# A nanobody against a Caldicellulosiruptor nucleotidyltransferase domain

The surface this nanobody covers has two parts. One is a helical face where tryptophans and a tyrosine lie among lysines. Beside it, strands and loops present a mixture of acidic, basic and hydrophobic side chains. The target is a nucleotidyltransferase domain-containing protein from Caldicellulosiruptor, and the sequence may represent just one domain.

Target sequence: MIDLELVKSIIIQNLKNLGINVQDVYIFGSRSRSDFSEESDYDIFTVIDDYNGYNKKQLWWTLYKSLHEEFPCIAFDILIRTVKEFEIEKQVVNTLSHEVFIEGKKI

Starting nanobody: DVQLVESGGGVVQPGGSLRLSCVASGYIDDLLFMGWYRQAPGKEREKVAHIYIENYLEYADSAKGRFTISRDESKNTVYLQMNSLRPEDTAAYYCRAKLLDEREGYWGQGTLVTVSS

A model of the two together, with the target as the first chain:
């Protein structure tokens, strides 16, 4: 198990540098994987206050690069939502936010 | 929806070369990366190479120095140049694409590569 406190701190610090506050970070995962090559993936779901003028791809790249530099052998699957988006989407079946709401673990 | 079509597989002798192509079509505006995976008979599918946004490249140890991933954005095509092929490179090669806000991504149907003397 990788150091989840370090993962969280990297996410918080890198987004703080962009003026973005992190509300929560969750891990979640597909326990019914049909592809063994993905067994090392970490599914990371970050809830933020606001995009602060950045688009999602910019934020995704910021987090992915920072995590990959610290954990080069770990595959990360990174998802980002605002609090408003998460609150709306978590009630909608078959969304990623719903999966996190049901099975996610806050870190 | 994204569709991925691989081509370029075939049979080669050890030491030979092949160039695989993967053409992406459909809605690709949110593309984060494309890449290649392979699965040999009786083995798990494994990453070979990825090309990410910002032209960041990533290779598995088994591919470093022999394989090169590249992209032609005008054709929405990603290539895998495979040199110095060995029998252990024999596998089905699959293209993968990952888009923003999608967990599982997309896979192609695969193209077969056989390296035998």
């Amino acid at each position: 198990m990788i150091d989840l406190e370090l993962v969280k701190s990297i996410i918080i610090q890198n987004l703080k540098n962009l003026g973005i506050n992190v509300q929560d970070v969750y891990i979640f995962g597909s326990r019914s994987r049909s592809d063994f090559s993905e067994e090392s993936d970490y599914d990371i779901f970050t809830v933020i206050d606001d995009y602060n003028g950045y688009n999602k791809k910019q934020l995704w790249w910021t987090l992915y690069k920072s995590l990959h530099e610290e954990f080069p052998c770990i595959a990360f699957d990174i998802l980002i939502r605002t609090v408003k988006e998460f609150e709306i989407e978590k009630q909608v079946v078959n969304t990623l936010s719903h999966e996190v709401f049901i099975e996610g673990k806050k870190i | 929806d994204v569709q991925l079509v691989e081509s370029g597989g075939g049979v080669v002798q050890p030491g030979g070369s092949l160039r695989l192509s993967c053409v992406a079509s459909g809605y690709i505006d949110d593309l984060l990366f494309m890449g290649w995976y392979r699965q040999a008979p009786g083995k798990e599918r494994e990453k070979v190479a990825h090309i990410y946004i910002e032209n960041y490249l990533e290779y598995a140890d088994s591919a470093k120095g022999r394989f090169t991933i590249s992209r032609d954005e005008s054709k929405n095509t990603v290539y895998l140049q495979m040199n110095s092929l060995r029998p252990e490179d024999t596998a089905a090669y699959y293209c993968r694409a990952k888009l923003l806000d999608e967990r599982e991504g997309y896979w192609g149907q695969g193209t077969l590569v056989t390296v035998s003397s």

Numbering is sequential along each chain, with no antibody scheme applied. CDR1 and CDR2 lie against the helical face, while CDR3 reaches across to the strands. Every complex here is a model, and every outcome is predicted rather than measured. Each trial alters the running best nanobody and is compared with it.

## 1. Position 52

The first trial puts aspartate in place of Tyr52, a CDR2 residue that packs against the target's Trp60, Trp61 and Tyr64 and hydrogen-bonds to Tyr64. Computed binding goes down, and the model cannot place the nanobody reliably. A short, charged side chain is probably a poor replacement for a ring nestled among other rings.

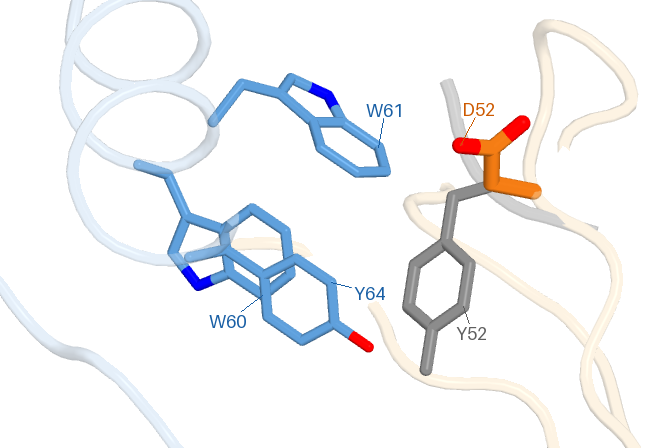
Aspartate (orange) in place of the binder's Tyr52 (gray), with the target's Trp60, Trp61 and Tyr64 (blue). Throughout, dashed lines are the polar contacts of just the one model drawn; the text goes by what most predictions agree on, which may be fewer bonds.

## 2. Position 101

In CDR3, Asp101 forms salt bridges with the target's Lys56 and Arg81. With leucine in its place, computed binding goes down sharply and no dependable pose emerges. Leucine is similar in size but cannot pair with either positive group, so the charge seems to be what matters.

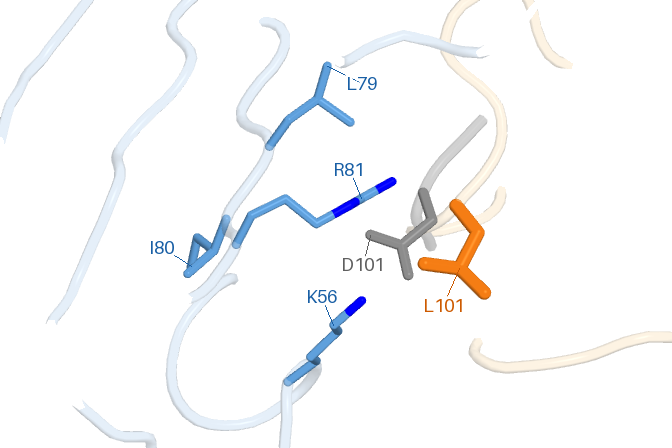
Leucine in place of Asp101, overlaid on the earlier design's pose, with the target's Lys56, Leu79, Ile80 and Arg81.

## 3. Positions 53 and 58

CDR2 receives lysine in place of Ile53 and aspartate in place of Glu58. The isoleucine rests against the target's Lys57, Trp60 and Trp61, and the glutamate hydrogen-bonds to its His68. Computed binding goes down a long way, leaving the docking uncertain. A new positive charge beside the target's Lys57 is a plausible cause, but the paired substitutions cannot be separated.

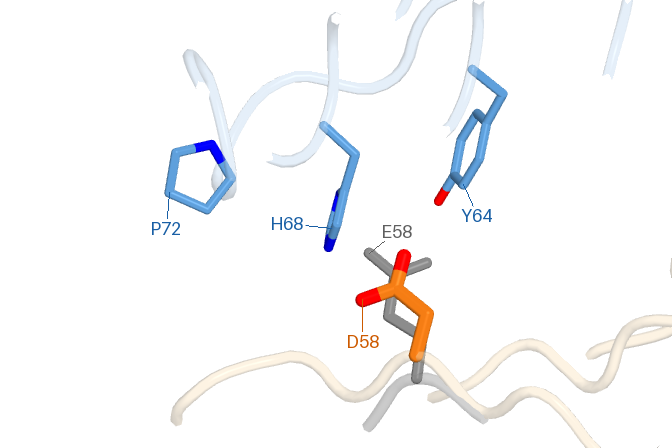
Aspartate in place of Glu58, with the target's Tyr64, His68 and Pro72.

## 4. Positions 56 and 102

Next come isoleucine in place of Tyr56, which lies on the target's Trp61, and methionine in place of Glu102, which only grazes its Asp77, Leu79 and Leu96. Together they send computed binding down. Ile56 still meets Trp61, and Met102 remains peripheral. Isoleucine may cover the tryptophan less well than a flat ring does, though either substitution could be responsible.

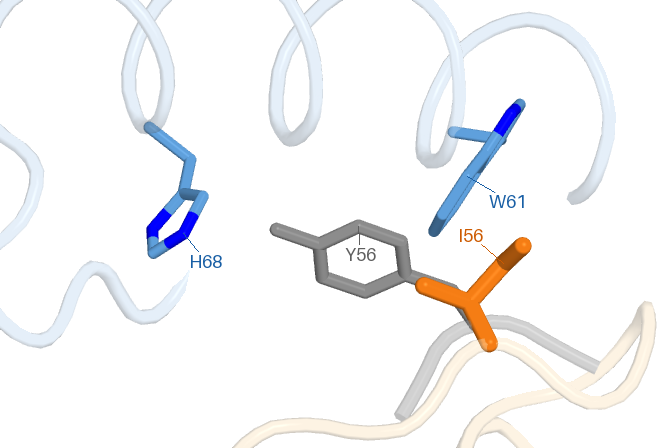
Isoleucine in place of Tyr56, with the target's Trp61 and His68.

## 5. Positions 31 and 96

This trial has arginine in place of CDR1's Leu31, whose backbone hydrogen-bonds to the target's Lys57, and lysine in place of CDR3's Arg96, which has no persistent contact. Computed binding stays about level, and neither is kept. Arg31 merely brushes Lys57 and Lys96 finds no steady partner, suggesting that the backbone bond is dispensable here.

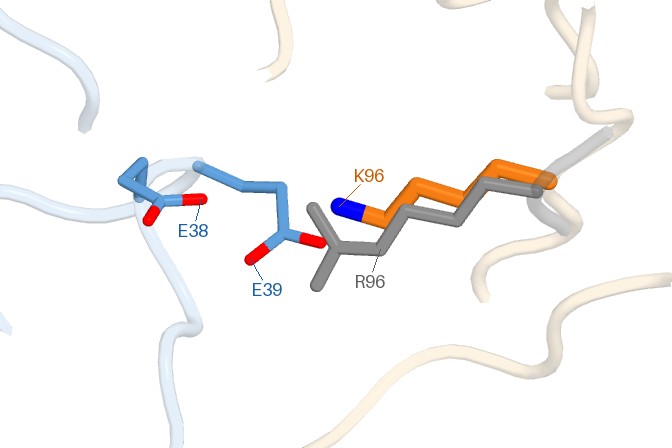
Lysine in place of the binder's Arg96, with the target's Glu38 and Glu39.

## 6. Position 53

Tyrosine goes in place of Ile53, against the target's Lys57, Trp60 and Trp61. There is little change in computed binding, so isoleucine stays. The tyrosine packs against Lys57 and Trp61 and hydrogen-bonds to the Lys57 backbone, but gives up Trp60. Elsewhere, the binder's Arg96 and Arg103 gain salt bridges to the target's Glu39 and Asp43, respectively. Extra contacts evidently need not improve the prediction.

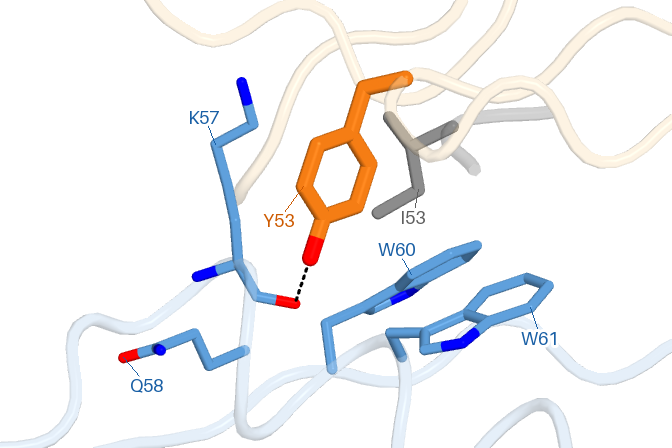
Tyrosine in place of Ile53, with the target's Lys57, Gln58, Trp60 and Trp61.

## 7. Position 29

The substitution is glutamine in place of Asp29, a CDR1 residue whose backbone hydrogen-bonds to the target's Lys57. Computed binding holds steady, and aspartate is retained. Gln29 makes no lasting contact, so neither the bond nor the negative charge appears to contribute much.

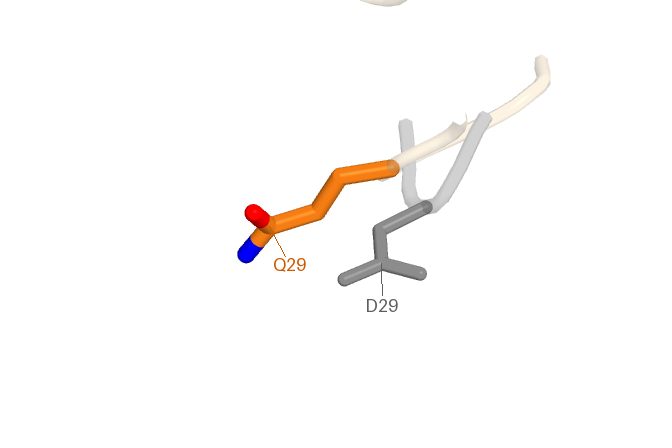
Glutamine in place of Asp29, with no target residue near enough to draw.

## 8. Position 54

Glu54 in CDR2 leans on the target's Trp61. Aspartate in its place takes computed binding down, and the pose becomes unreliable. The charge is the same but the side chain is one methylene shorter, so reach or nonpolar contact with the tryptophan may be what is missed.

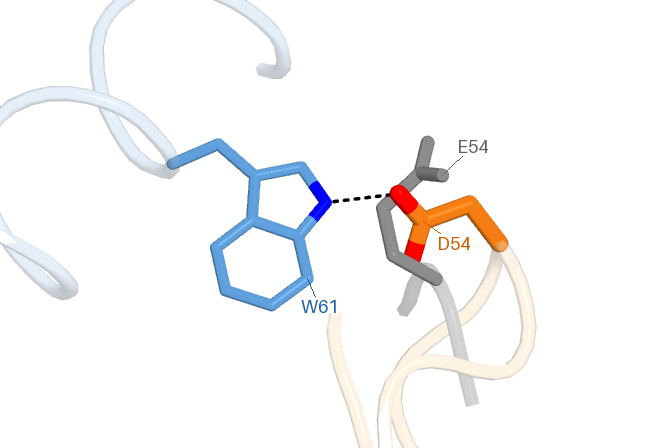
Aspartate in place of Glu54, with the target's Trp61.

## 9. Positions 58 and 103

Here we have glycine in place of Glu58, the partner of the target's His68, and serine in place of Arg103. That CDR3 arginine packs against the target's Phe28, Asp43 and Leu96 and pairs with its Glu99. Down goes computed binding, and the model settles on no convincing arrangement. Both replacements are much smaller and probably leave surface uncovered, but their shares are unknown.

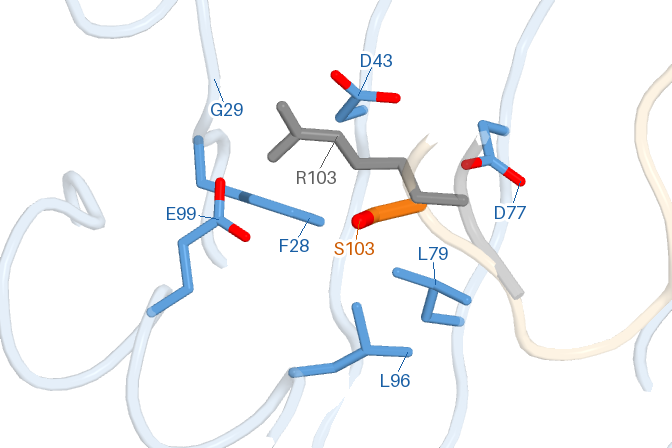
Serine in place of Arg103, with target residues including Phe28, Asp43, Leu96 and Glu99.

## 10. Position 52

Proline is tried in place of Tyr52, the ring that sits among the target's Trp60, Trp61 and Tyr64. Computed binding goes down, with no trustworthy pose. Proline may disturb the backbone, but the simpler reading, which also covers aspartate, is that this site wants the tyrosine's broad ring and perhaps its hydroxyl.

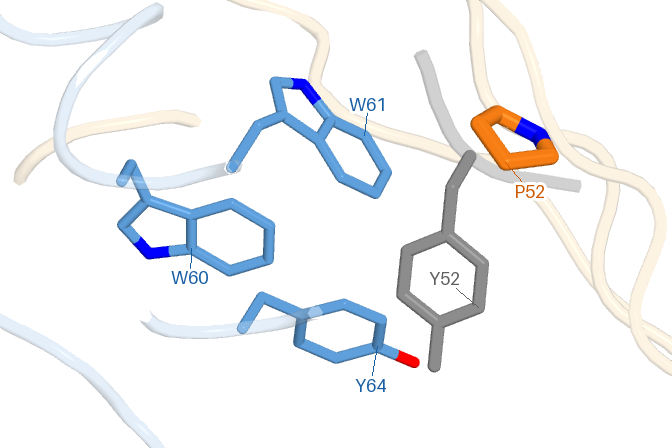
Proline in place of Tyr52, with the target's Trp60, Trp61 and Tyr64.

## 11. Position 53

One residue along, proline goes in place of Ile53, which contacts the target's Lys57, Trp60 and Trp61. Computed binding goes up, and this becomes the running best. Pro53 leaves Lys57 but packs against both tryptophans, while the binder's Glu54 gains a hydrogen bond to Trp61. Proline sits well against aromatic faces, and it may also hold the CDR2 turn in a useful shape.

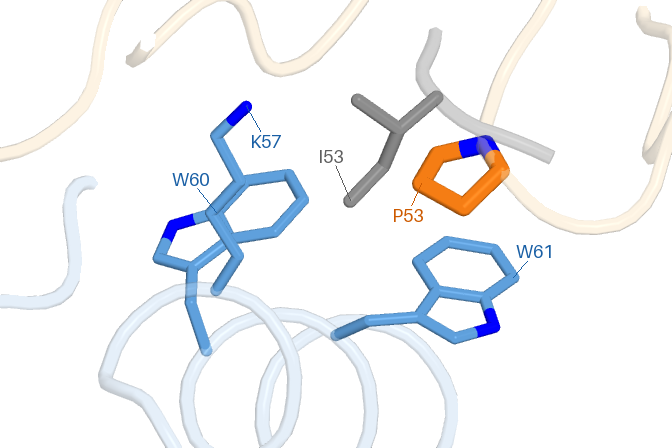
Proline in place of Ile53, with the target's Lys57, Trp60 and Trp61.

## 12. Position 105

At the end of CDR3, serine goes in place of Gly105, which has no stable contact with the target. The result is that computed binding goes up, and Ser105 joins Pro53 in the running best. The serine has no steady partner either, although the binder's distant Leu31 picks up its backbone hydrogen bond to the target's Lys57 again. The contacts offer no direct explanation; a less flexible loop is one possibility.

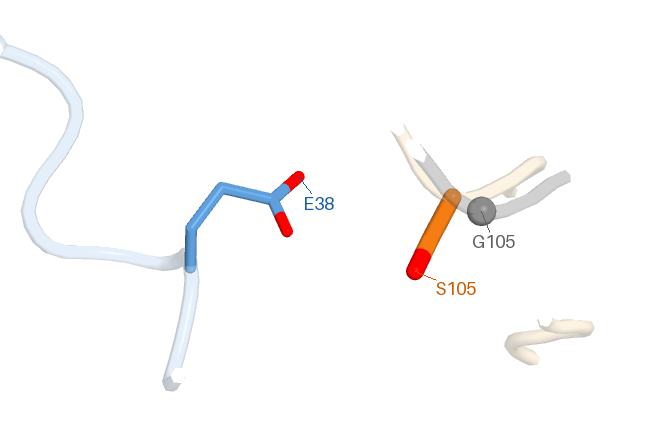
Serine in place of Gly105, with the target's Glu38.

## 13. Position 56

The binder's Tyr56 now lies against the target's Trp61 and Lys65. Arginine in its place sends computed binding down steeply, and the nanobody's placement is left in doubt. Although arginine can stack on tryptophan, here it would probably bring a positive charge close to Lys65 while removing an aromatic ring.

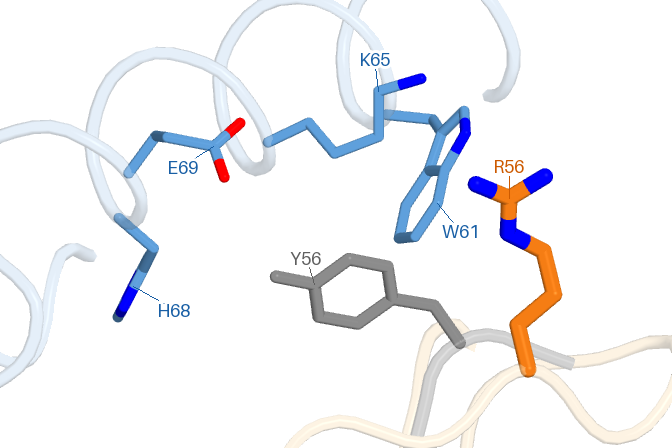
Arginine in place of Tyr56, with the target's Trp61, Lys65, His68 and Glu69.

## 14. Positions 53 and 100

This trial combines valine in place of Pro53, which sits on the target's Trp60 and Trp61, with methionine in place of Leu100, a CDR3 residue against its Lys56. Computed binding goes down by a wide margin.

Val53 keeps only Trp60, while Met100 spreads across Lys56, Lys57 and Trp60. The binder's Tyr52 gains packing on Trp60 and its Glu54 on Trp61, but its Phe33, Tyr56 and Asp101 lose the target's Trp60, Lys65 and Leu79, respectively. Such scattered changes suggest a shifted fit, which cannot be pinned on either substitution.

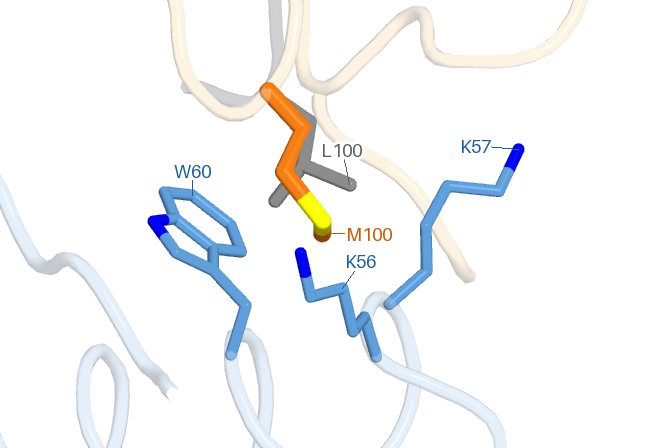
Methionine in place of Leu100, with the target's Lys56, Lys57 and Trp60.

## 15. Position 50

At the base of CDR2, His50 makes no regular contact with the target. With tyrosine in its place, computed binding goes down. Tyr50 gains no partner, and the binder's Asp101 loses its packing against the target's Leu79. The larger ring may nudge neighboring loops, but the contacts leave the cause unclear.

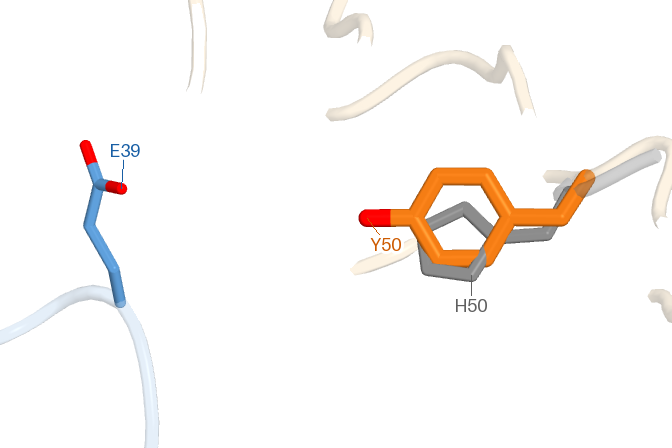
Tyrosine in place of His50, with the target's Glu39.

## 16. Position 56

Now it is tryptophan in place of Tyr56, against the target's Trp61 and Lys65. Computed binding is essentially unchanged, and tyrosine stays. Trp56 keeps the same partners. Taken with the arginine result, and more tentatively the isoleucine one, this suggests that an aromatic ring suits the site and that a larger one adds little.

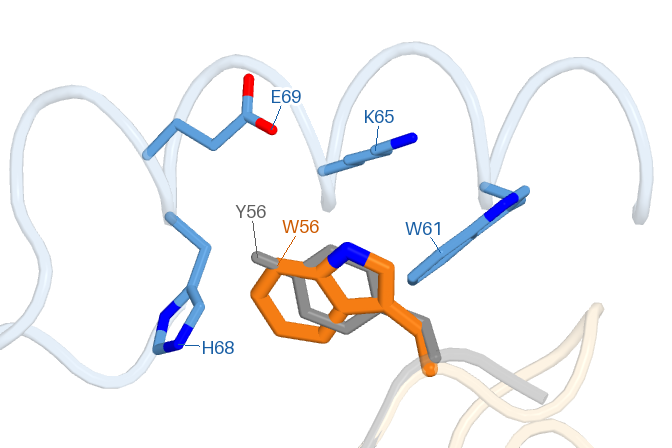
Tryptophan in place of Tyr56, with the target's Trp61, Lys65, His68 and Glu69.

## 17. Position 29

Glutamate goes in place of Asp29, whose link to the target's Lys57 is through its backbone. Computed binding hardly moves, and the running best stands. Glu29 preserves that hydrogen bond, as one might expect when the side chain takes no part. The binder's Asp101 again loses the target's Leu79, so that loss alone is unlikely to explain trial 15.

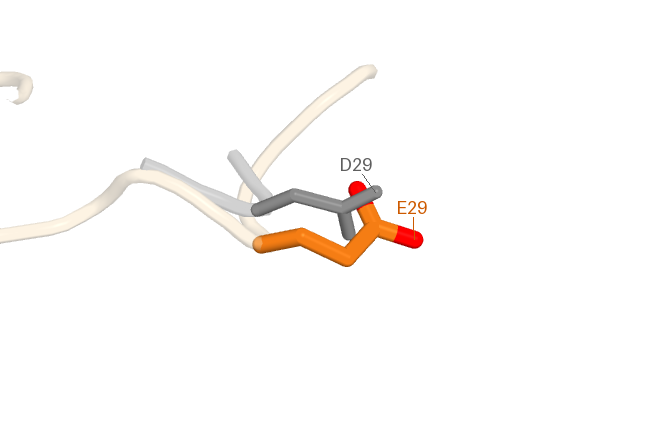
Glutamate in place of Asp29, with no target residue close enough to show.

## 18. Positions 58 and 103

The substitutions are aspartate in place of Glu58 and methionine in place of Arg103. The glutamate hydrogen-bonds to the target's His68, while the arginine packs against its Phe28 and Leu96 and forms salt bridges with its Asp43 and Glu99. Computed binding goes up, and both are carried forward.

Asp58 scarcely reaches His68, which now meets the binder's Tyr56. Met103 gives up the salt bridges and packs against the target's Phe28, Asp43, Asp77 and Leu96. The binder's Arg96 gains a salt bridge, and its Ser105 a hydrogen bond, to the target's Glu39.

Methionine may supply the length that serine lacked in trial 9 without the cost of burying a charge, though neither substitution is tested alone. Asp58's presence here also makes Lys53 the likelier culprit in trial 3, allowing for the different background.

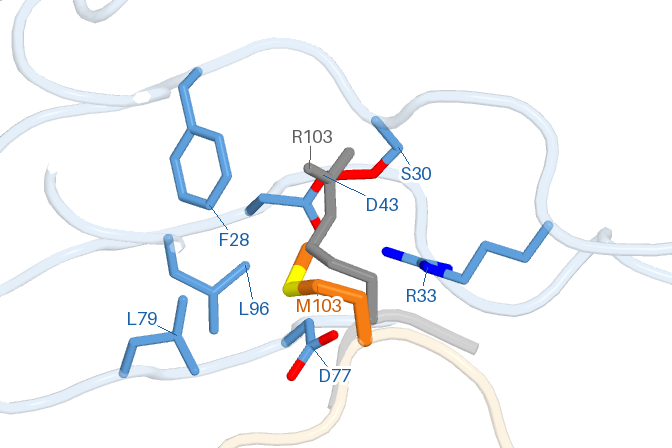
Methionine in place of Arg103, with target residues including Phe28, Asp43, Asp77 and Leu96.

## The final design and the target's preferences

The best design overall carries Pro53, Asp58, Met103 and Ser105. Its computed binding is far above that of the starting nanobody, and its interface is modeled with confidence.

Final nanobody: DVQLVESGGGVVQPGGSLRLSCVASGYIDDLLFMGWYRQAPGKEREKVAHIYPENYLDYADSAKGRFTISRDESKNTVYLQMNSLRPEDTAAYYCRAKLLDEMESYWGQGTLVTVSS

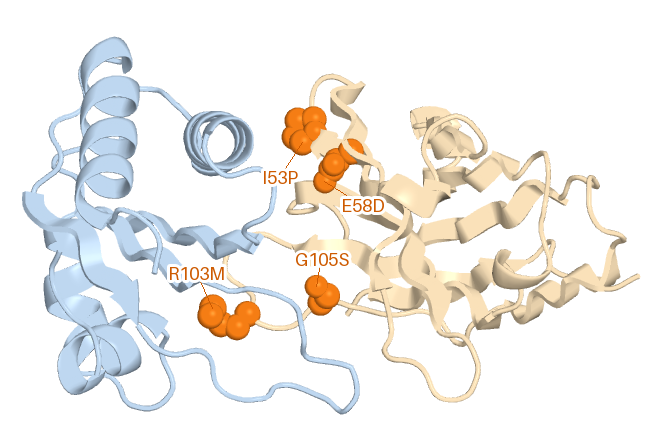
The whole final complex, with the target pale blue, the binder pale orange and the side chains that differ from the start as orange spheres.

On the helical face, the predictions favor rings against the target's Trp60, Trp61 and Tyr64: tyrosine at binder position 52, proline at 53, and tyrosine or tryptophan at 56. Glutamate at 54 is preferred to the shorter aspartate beside Trp61.

In CDR3, they favor aspartate at 101 to pair with the target's Lys56 and Arg81, and serine over glycine at 105. A long side chain at 103 appears to suit the target's Phe28 and Leu96, with methionine doing best in company with Asp58. The binder's Lys98 and Arg96 also pair with the target's Asp77 and Glu39, respectively, although neither is tested on its own. Position 29 tolerates the polar replacements tried.

The predictions argue against removing the ring at 52 or the charge at 101, enlarging His50 to tyrosine, and placing a positive side chain at 56, or probably at 53, beside the target's lysines.